Student: The target is the N-terminal domain-containing protein of the azaphilone pigments biosynthesis cluster protein L type, from Sordariales: MDPLSIAASSFGIVGAIAKASISIMEFSQQAKDAAEDLQRVSSELQALSAILDPLARNVSRAPQGTVPAALAQQLGSSLDGCALVVARIETAVEKYQKDGAWTRTKWVMFGRGDVEKLRSSLEAYKMALSLGLHVVSV

The starting design is a 77-residue minibinder: MRIEQLRRLLDRATRIHEVKMEALIRRFERAERSGRLTPEVRREIKSALRAVIRARERTVKRLIELLRREQREEQQQ

Predicted structure:
Amino acid sequence: MDPLSIAASSFGIVGAIAKASISIMEFSQQAKDAAEDLQRVSSELQALSAILDPLARNVSRAPQGTVPAALAQQLGSSLDGCALVVARIETAVEKYQKDGAWTRTKWVMFGRGDVEKLRSSLEAYKMALSLGLHVVSV
Amino acid sequence: MRIEQLRRLLDRATRIHEVKMEALIRRFERAERSGRLTPEVRREIKSALRAVIRARERTVKRLIELLRREQREEQQQ
Repeated sequence: MDPLSIAASSFGIVGAIAKASISIMEFSQQAKDAAEDLQRVSSELQALSAILDPLARNVSRAPQGTVPAALAQQLGSSLDGCALVVARIETAVEKYQKDGAWTRTKWVMFGRGDVEKLRSSLEAYKMALSLGLHVVSV
Repeated sequence: MRIEQLRRLLDRATRIHEVKMEALIRRFERAERSGRLTPEVRREIKSALRAVIRARERTVKRLIELLRREQREEQQQ
């Protein structure tokens, strides 16, 4: 993946995070009992966006050939995984929002765990992308 | 230089859209705190936010395309 493709993907994920934030805002309004769990997810998404935005800007400015091919490959792989997880968070949140029979029990038994696994996956991608940002920022 | 101009445009456009997205999120939060988050206001904020996200996506796609074209031309010289 070339630096401009990395930049485009990073900006795209920032947009996907904003879309997921809409779904989280909607579910939080309907299910106040899940609000603390959803706040943790929202906080992680905002932290990810704060890494992706400067990553995109720095790689779009990088002179040609200054991003090592191995680093570009690693960043591309991490961005692909990250995009998938952000999309899955949005889908999971929308699933429980649309169910019509929202209950605390349903969230505790199923939704919380599913969404926490997705949030935990973001931590690994966030760390990998943060390291990549540090390398390209010199 | 054309490339530097395009990079500055990308920075400015994405920052403008970011500010708009943040303002809409803050408006949602204020409406919720004040008890004024009616179904109509919620739909308006949601629609506006989606429109800003789509506009950002189009702008980024266009500017990245232009940057790629300018870089290819520079390499061919």

Where do they meet?

Tutor: The binder's two helices lie against a helical face of the target, where nonpolar Leu4, Phe11, Ile22 and Met25 are bordered by charged residues such as Glu26, Asp53, Arg57 and Arg61. Every structure and outcome here is a computed prediction, untested by experiment.

Student: Round 1 makes D11S, K46V, R56Y and Q75A. The binder's Asp11 pairs with target Arg57 and Arg61, Lys46 with Glu26, and Arg56 with Asp53, while Gln75 hydrogen-bonds to Gln64. What happens?

Tutor: The variant is predicted to bind much more weakly, with no reliable pose. Stripping away those salt bridges probably hurts, but no single mutation can be blamed.

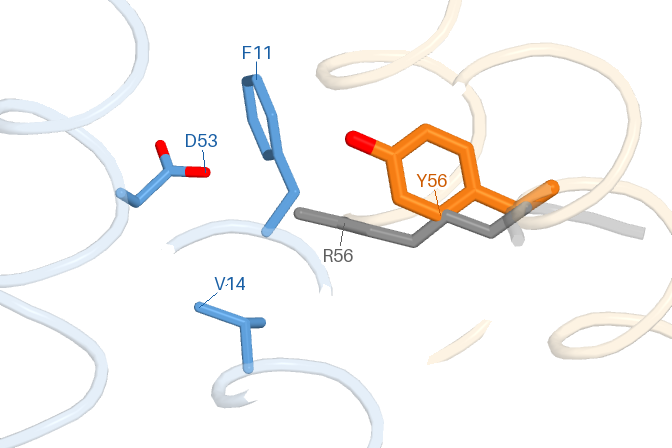
R56Y overlaid on the earlier pose near target Phe11, Val14 and Asp53, with the old side chain gray, the new orange and target residues blue. These views use one predicted model apiece and draw its polar contacts as dashes; some don't hold up in repeat predictions, and the text doesn't count them.

Student: Round 2 tries E18M, L37P, K46E and I64V. Glu18 sits near target Asp53, Leu37 grazes Gln29, Lys46 meets Ile22 and Glu26, and Ile64 rests on Leu4.

Tutor: Predicted binding is far weaker, and the placement is uncertain. K46E would put an acid beside the target's acidic Glu26, which is one plausible cause.

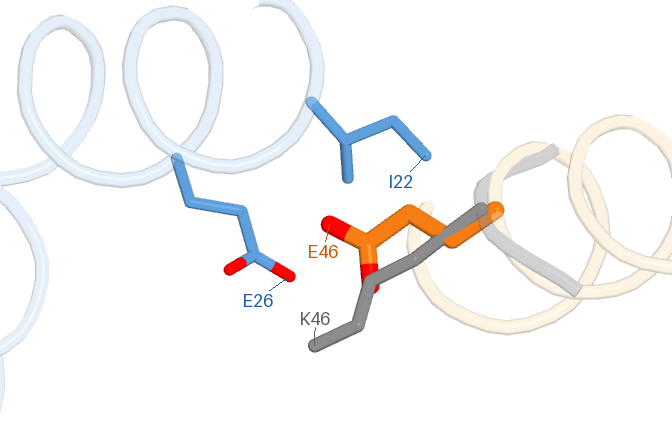
K46E overlaid on the earlier pose, beside target Ile22 and Glu26.

Student: And round 3, with E18A, F28I, L37V and L67P? Besides Glu18 and Leu37, this replaces Phe28, on target Met25, and Leu67, on target Leu4.

Tutor: It is expected to bind much more weakly and finds no convincing pose. Proline breaks backbone hydrogen bonding, so L67P may disrupt the second helix, though the others could contribute.

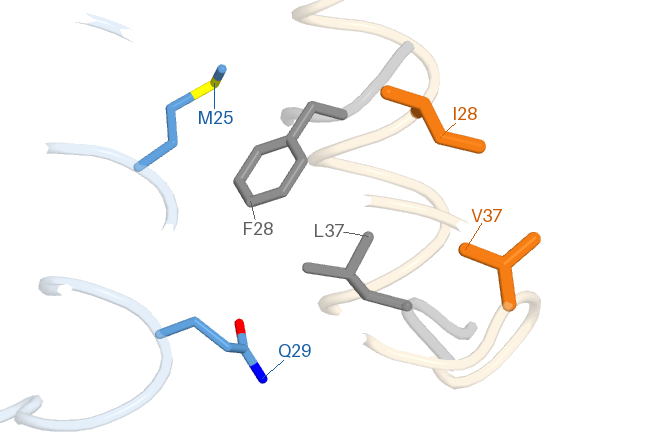
F28I and L37V overlaid on the earlier pose, near target Met25 and Gln29.

Student: Round 4 is R42S alone. Arg42, in the second helix, only brushes target Glu26.

Tutor: This is predicted to bind far more weakly, without a dependable pose. So faint a contact does not explain the drop.

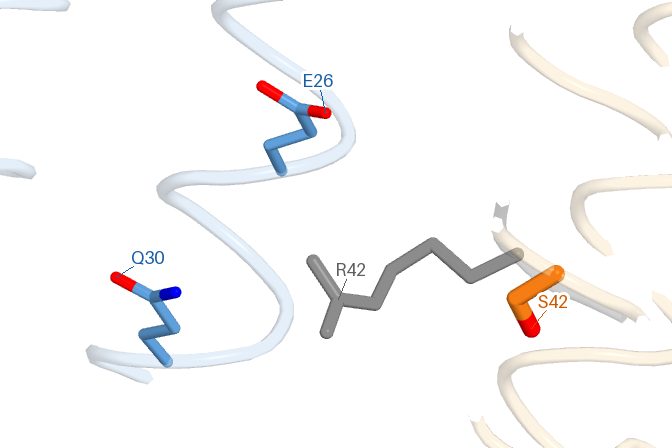
R42S overlaid on the earlier pose, near target Glu26 and Gln30.

Student: Round 5 takes L37V by itself, at the loop leucine that grazes target Gln29.

Tutor: It is predicted to bind more tightly and becomes the current lead. Val37 has no lasting contact with the target, so any benefit may come through the loop's shape.

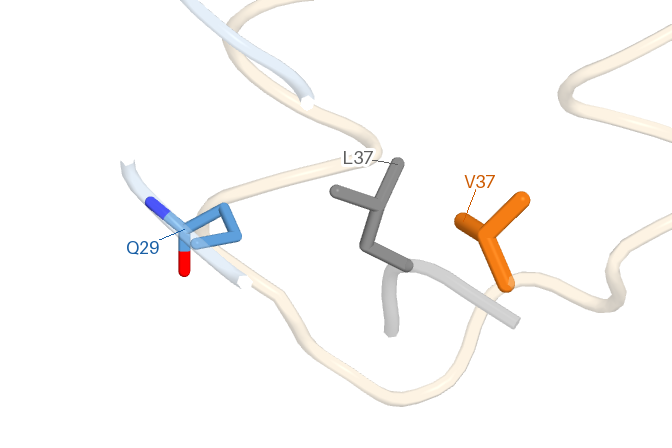
L37V near target Gln29.

Student: Round 6 adds R7E and L10V in the first helix. Arg7 hydrogen-bonds to the backbone of target Ser60 and touches Arg61, and Leu10 lies against Phe11.

Tutor: Expected binding falls sharply, and no pose is trustworthy. Either the charge reversal or the shorter side chain could be responsible.

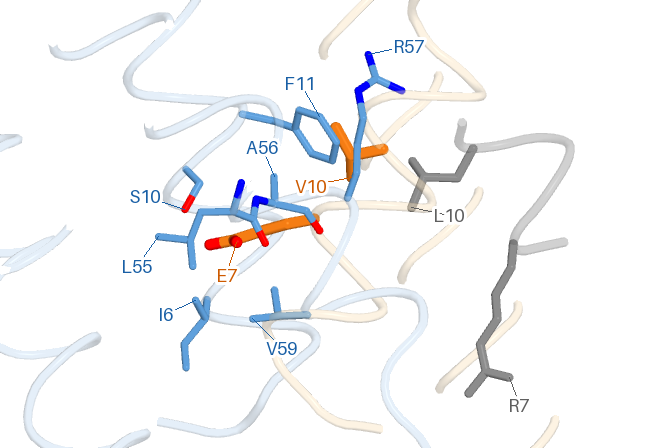
R7E and L10V overlaid on the earlier pose, near target residues including Phe11 and Arg57.

Student: Round 7 brings R36K in the loop and R50K in the second helix. Neither arginine holds a stable contact with the target.

Tutor: The pair is predicted to bind more tightly, and both join the current lead. Neither lysine engages the target either. Binder Arg7 gains a hydrogen bond to the backbone of target Ala62, Gln71 meets target Gln64, and Arg15 no longer crowds the like-charged target Arg61, so the effect looks indirect.

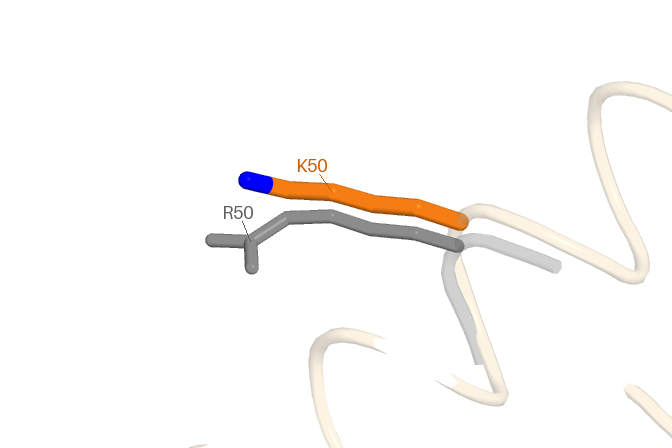
R50K, with no target residue close enough to draw.

Student: What about round 8: K46E, L49Q, Q71K and Q75T? Lys46 pairs with target Glu26 and shares Ile22 with Leu49, while both glutamines touch target Gln64.

Tutor: Much weaker binding is predicted, with no settled pose. Reversing the charge beside Glu26 and putting a polar group against Ile22 are both suspects.

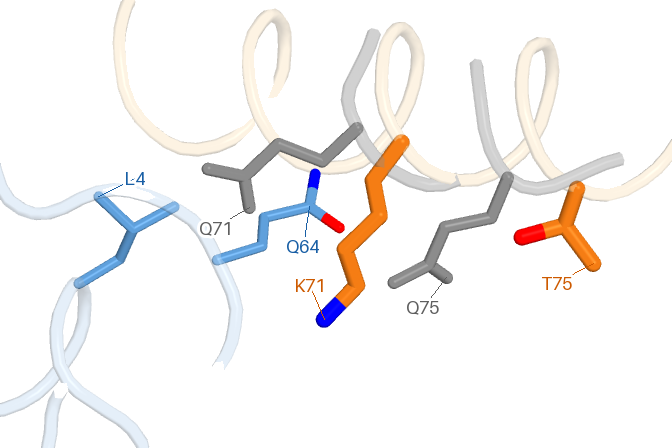
Q71K and Q75T overlaid on the earlier pose, near target Leu4 and Gln64.

Student: Round 9 is E18F. In the current lead, Glu18 forms a salt bridge with target Arg57 but also lies close to Asp53.

Tutor: This one is predicted to bind more tightly and is carried forward. Phe18 nestles against target Val14, Ser49 and Asp53, and binder Lys50 now reaches Ile22. Trading repulsion between acids for nonpolar packing seems to outweigh the lost salt bridge and the backbone hydrogen bonds that binder Arg7 and Asp11 give up.

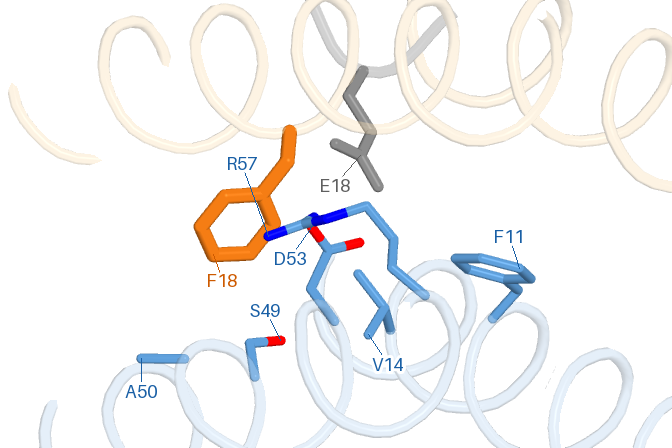
E18F among target residues including Val14, Ser49, Asp53 and Arg57.

Student: Round 10 makes I25N. Ile25, in the first helix, sits against target Ala18, Met25 and Gln46.

Tutor: It is predicted to bind more weakly, so isoleucine stays. Asn25 only skims target Ser21, Met25 and Gln46, and binder Glu32 loses touch with Met25. A polar amide probably fills this partly nonpolar spot poorly.

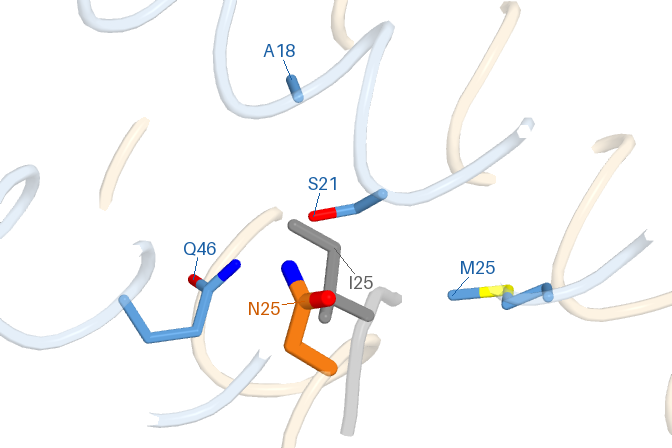
I25N near target Ala18, Ser21, Met25 and Gln46.

Student: Round 11 isolates L10V, at the leucine resting on target Phe11.

Tutor: Modelled binding is far weaker, and the pose becomes unreliable. Valine is shorter and less suited to helices, so it may fail to cover the ring. This mutation alone could account for round 6.

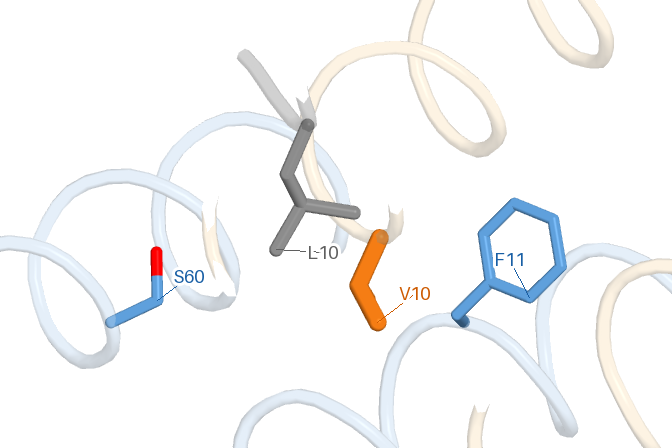
L10V near target Phe11 and Ser60.

Student: Round 12 combines D11Q and F18Y. Asp11 pairs with target Arg57, and Phe18 contacts Val14, Ser49 and Asp53.

Tutor: The combination is predicted to bind much more weakly. Gln11 touches target Arg57 and Arg61 and hydrogen-bonds to the Arg57 backbone, but cannot form a salt bridge. Tyr18 keeps Ser49 and Asp53 while losing Val14. The missing charge, the added hydroxyl or both may be costly.

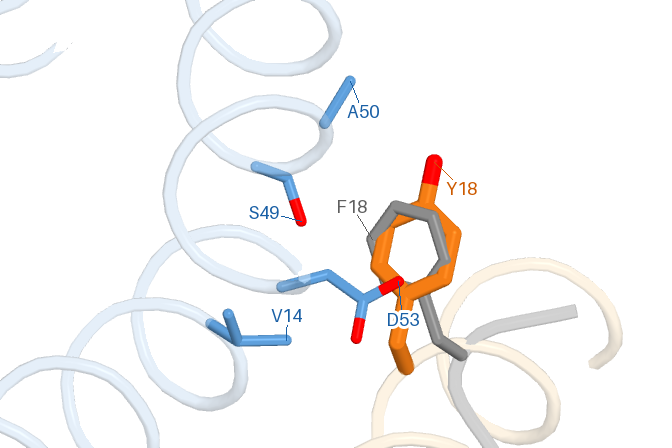
F18Y near target Val14, Ser49, Ala50 and Asp53.

Student: Round 13 has E29Y and R56Y. Glu29 leans on target Met25, while Arg56 lies along Val14 and pairs with Asp53.

Tutor: Binding is expected to be far weaker, with no credible pose. As in round 1, the bridge to Asp53 is removed, which suggests R56Y without isolating it.

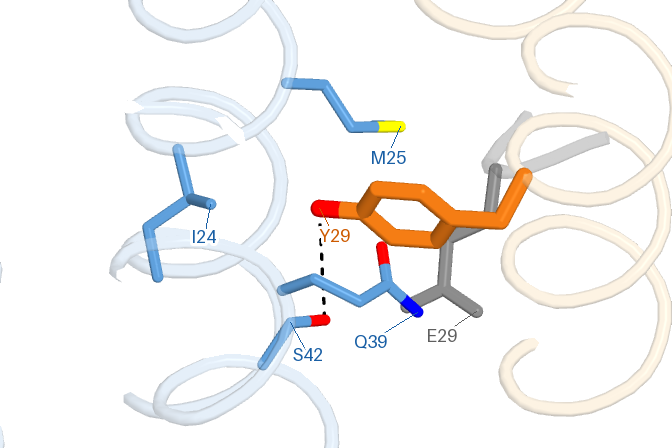
E29Y near target Ile24, Met25, Gln39 and Ser42.

Student: In round 14 come L10Q, E32Y, L67N and Q71D. Leu10 covers target Phe11, Glu32 touches Met25, Leu67 covers Leu4, and Gln71 just reaches Leu4.

Tutor: This variant is predicted to bind much more weakly, and its position is unresolved. Turning both leucines polar likely undermines the packing on Phe11 and Leu4.

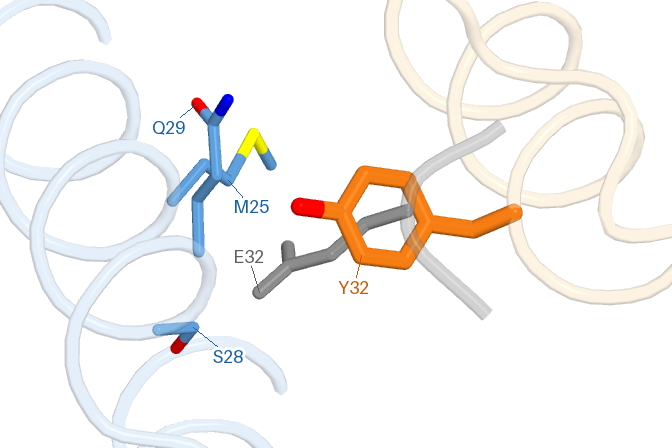
E32Y overlaid on the earlier pose, near target Met25, Ser28 and Gln29.

Student: Round 15 makes R7Q, E29Y, P39D and R42N. Arg7 hydrogen-bonds to the backbone of target Ser60, and Glu29 touches Met25. Pro39 and Arg42 have no consistent target partner.

Tutor: Tighter binding is predicted, and all four enter the current lead. Gln7 keeps the hydrogen bond and rests on target Arg61 without a like charge. Tyr29 spreads across Met25, Gln39 and Ser42, and binder Phe28 gains Gln29. Asp39 and Asn42 stay off the interface. The broader packing may help, but credit belongs to the group. Tolerance of Tyr29 here also points toward R56Y in round 13.

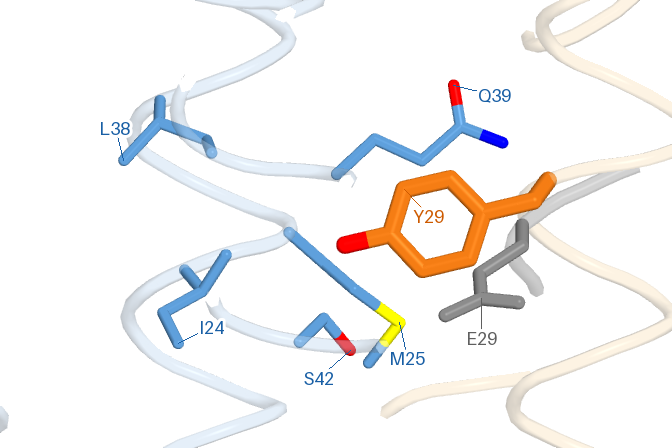
E29Y among target Ile24, Met25, Leu38, Gln39 and Ser42.

Student: Round 16 tries F18L. Phe18 now contacts target Val14, Ser49, Ala50 and Asp53.

Tutor: Predicted binding is about the same, so the current lead keeps phenylalanine. Leu18 retains only Asp53, while binder Thr14 gains a hydrogen bond to target Arg57. Perhaps having a nonpolar residue instead of an acid here matters more than the ring itself.

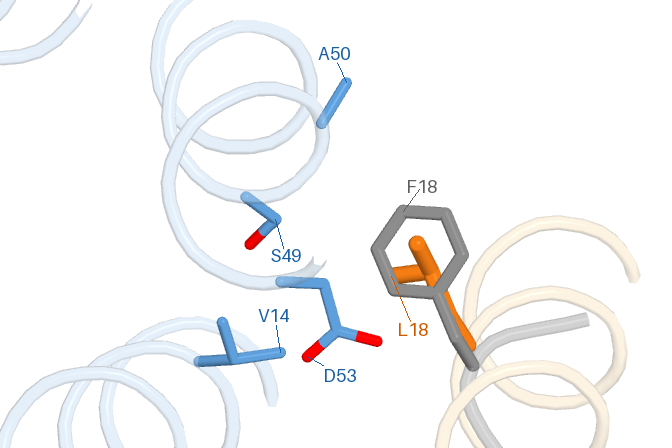
F18L near target Val14, Ser49, Ala50 and Asp53.

Student: Round 17 is F28H, E32Q, R33I and R56M. Phe28 lies on target Met25 and Gln29, Glu32 hydrogen-bonds to Ser28, Arg33 grazes Gln39, and Arg56 meets Val14 and Asp53.

Tutor: It is predicted to bind far more weakly. His28 keeps only Met25, Gln32 loses the hydrogen bond, Ile33 has no stable partner, and Met56 merely brushes target Phe11 and Gly15. Losing the Asp53 salt bridge again is a likely factor among several.

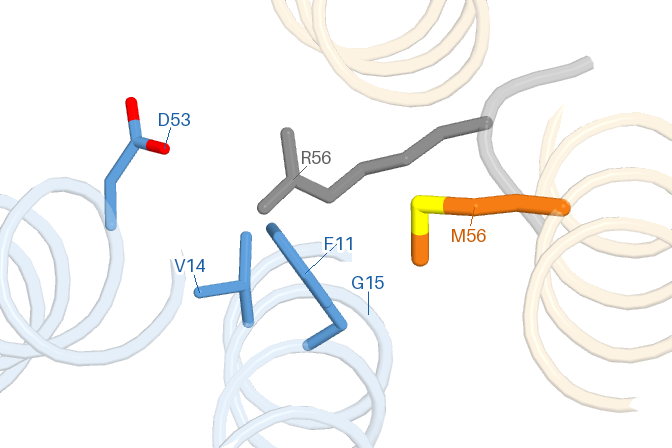
R56M near target Phe11, Val14, Gly15 and Asp53.

Student: Which design comes out best overall?

Tutor: The lead from round 15, carrying R7Q, E18F, E29Y, R36K, L37V, P39D, R42N and R50K. It has a confidently modelled interface and is predicted to bind far more tightly than the start. Its sequence is: MRIEQLQRLLDRATRIHFVKMEALIRRFYRAERSGKVTDEVNREIKSALKAVIRARERTVKRLIELLRREQREEQQQ

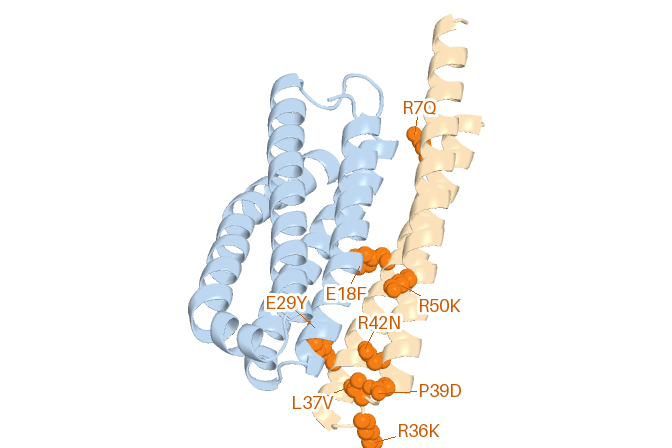
The final complex, with the target pale blue, the binder pale orange and side chains that differ from the start as orange spheres.

Student: So what does this target want from a binder?

Tutor: The predictions favor nonpolar side chains along the interface. Single mutations give the clearest support: leucine at binder position 10 against target Phe11, phenylalanine or leucine at 18 by Asp53, and isoleucine at 25 near Ser21 and Gln46. The best design also places Phe28 and Tyr29 on target Met25, Leu49 on Ile22, Val60 on Phe11 and Leu67 on Leu4.

They also favor complementary charges, although that evidence comes from combined mutations: binder Asp11 with target Arg57 and Arg61, Lys46 with Glu26, and Arg56 with Asp53. Binder Glu57 with target Lys19, and Arg68 with Asp2, appear in the model but are never varied.

The predictions argue against shortening binder Leu10, making the nonpolar contacts polar, placing acids beside target Asp53 or Glu26, and probably putting proline within a helix. Positions with little target contact deserve care too, since L37V and R42S each shift predicted binding on their own.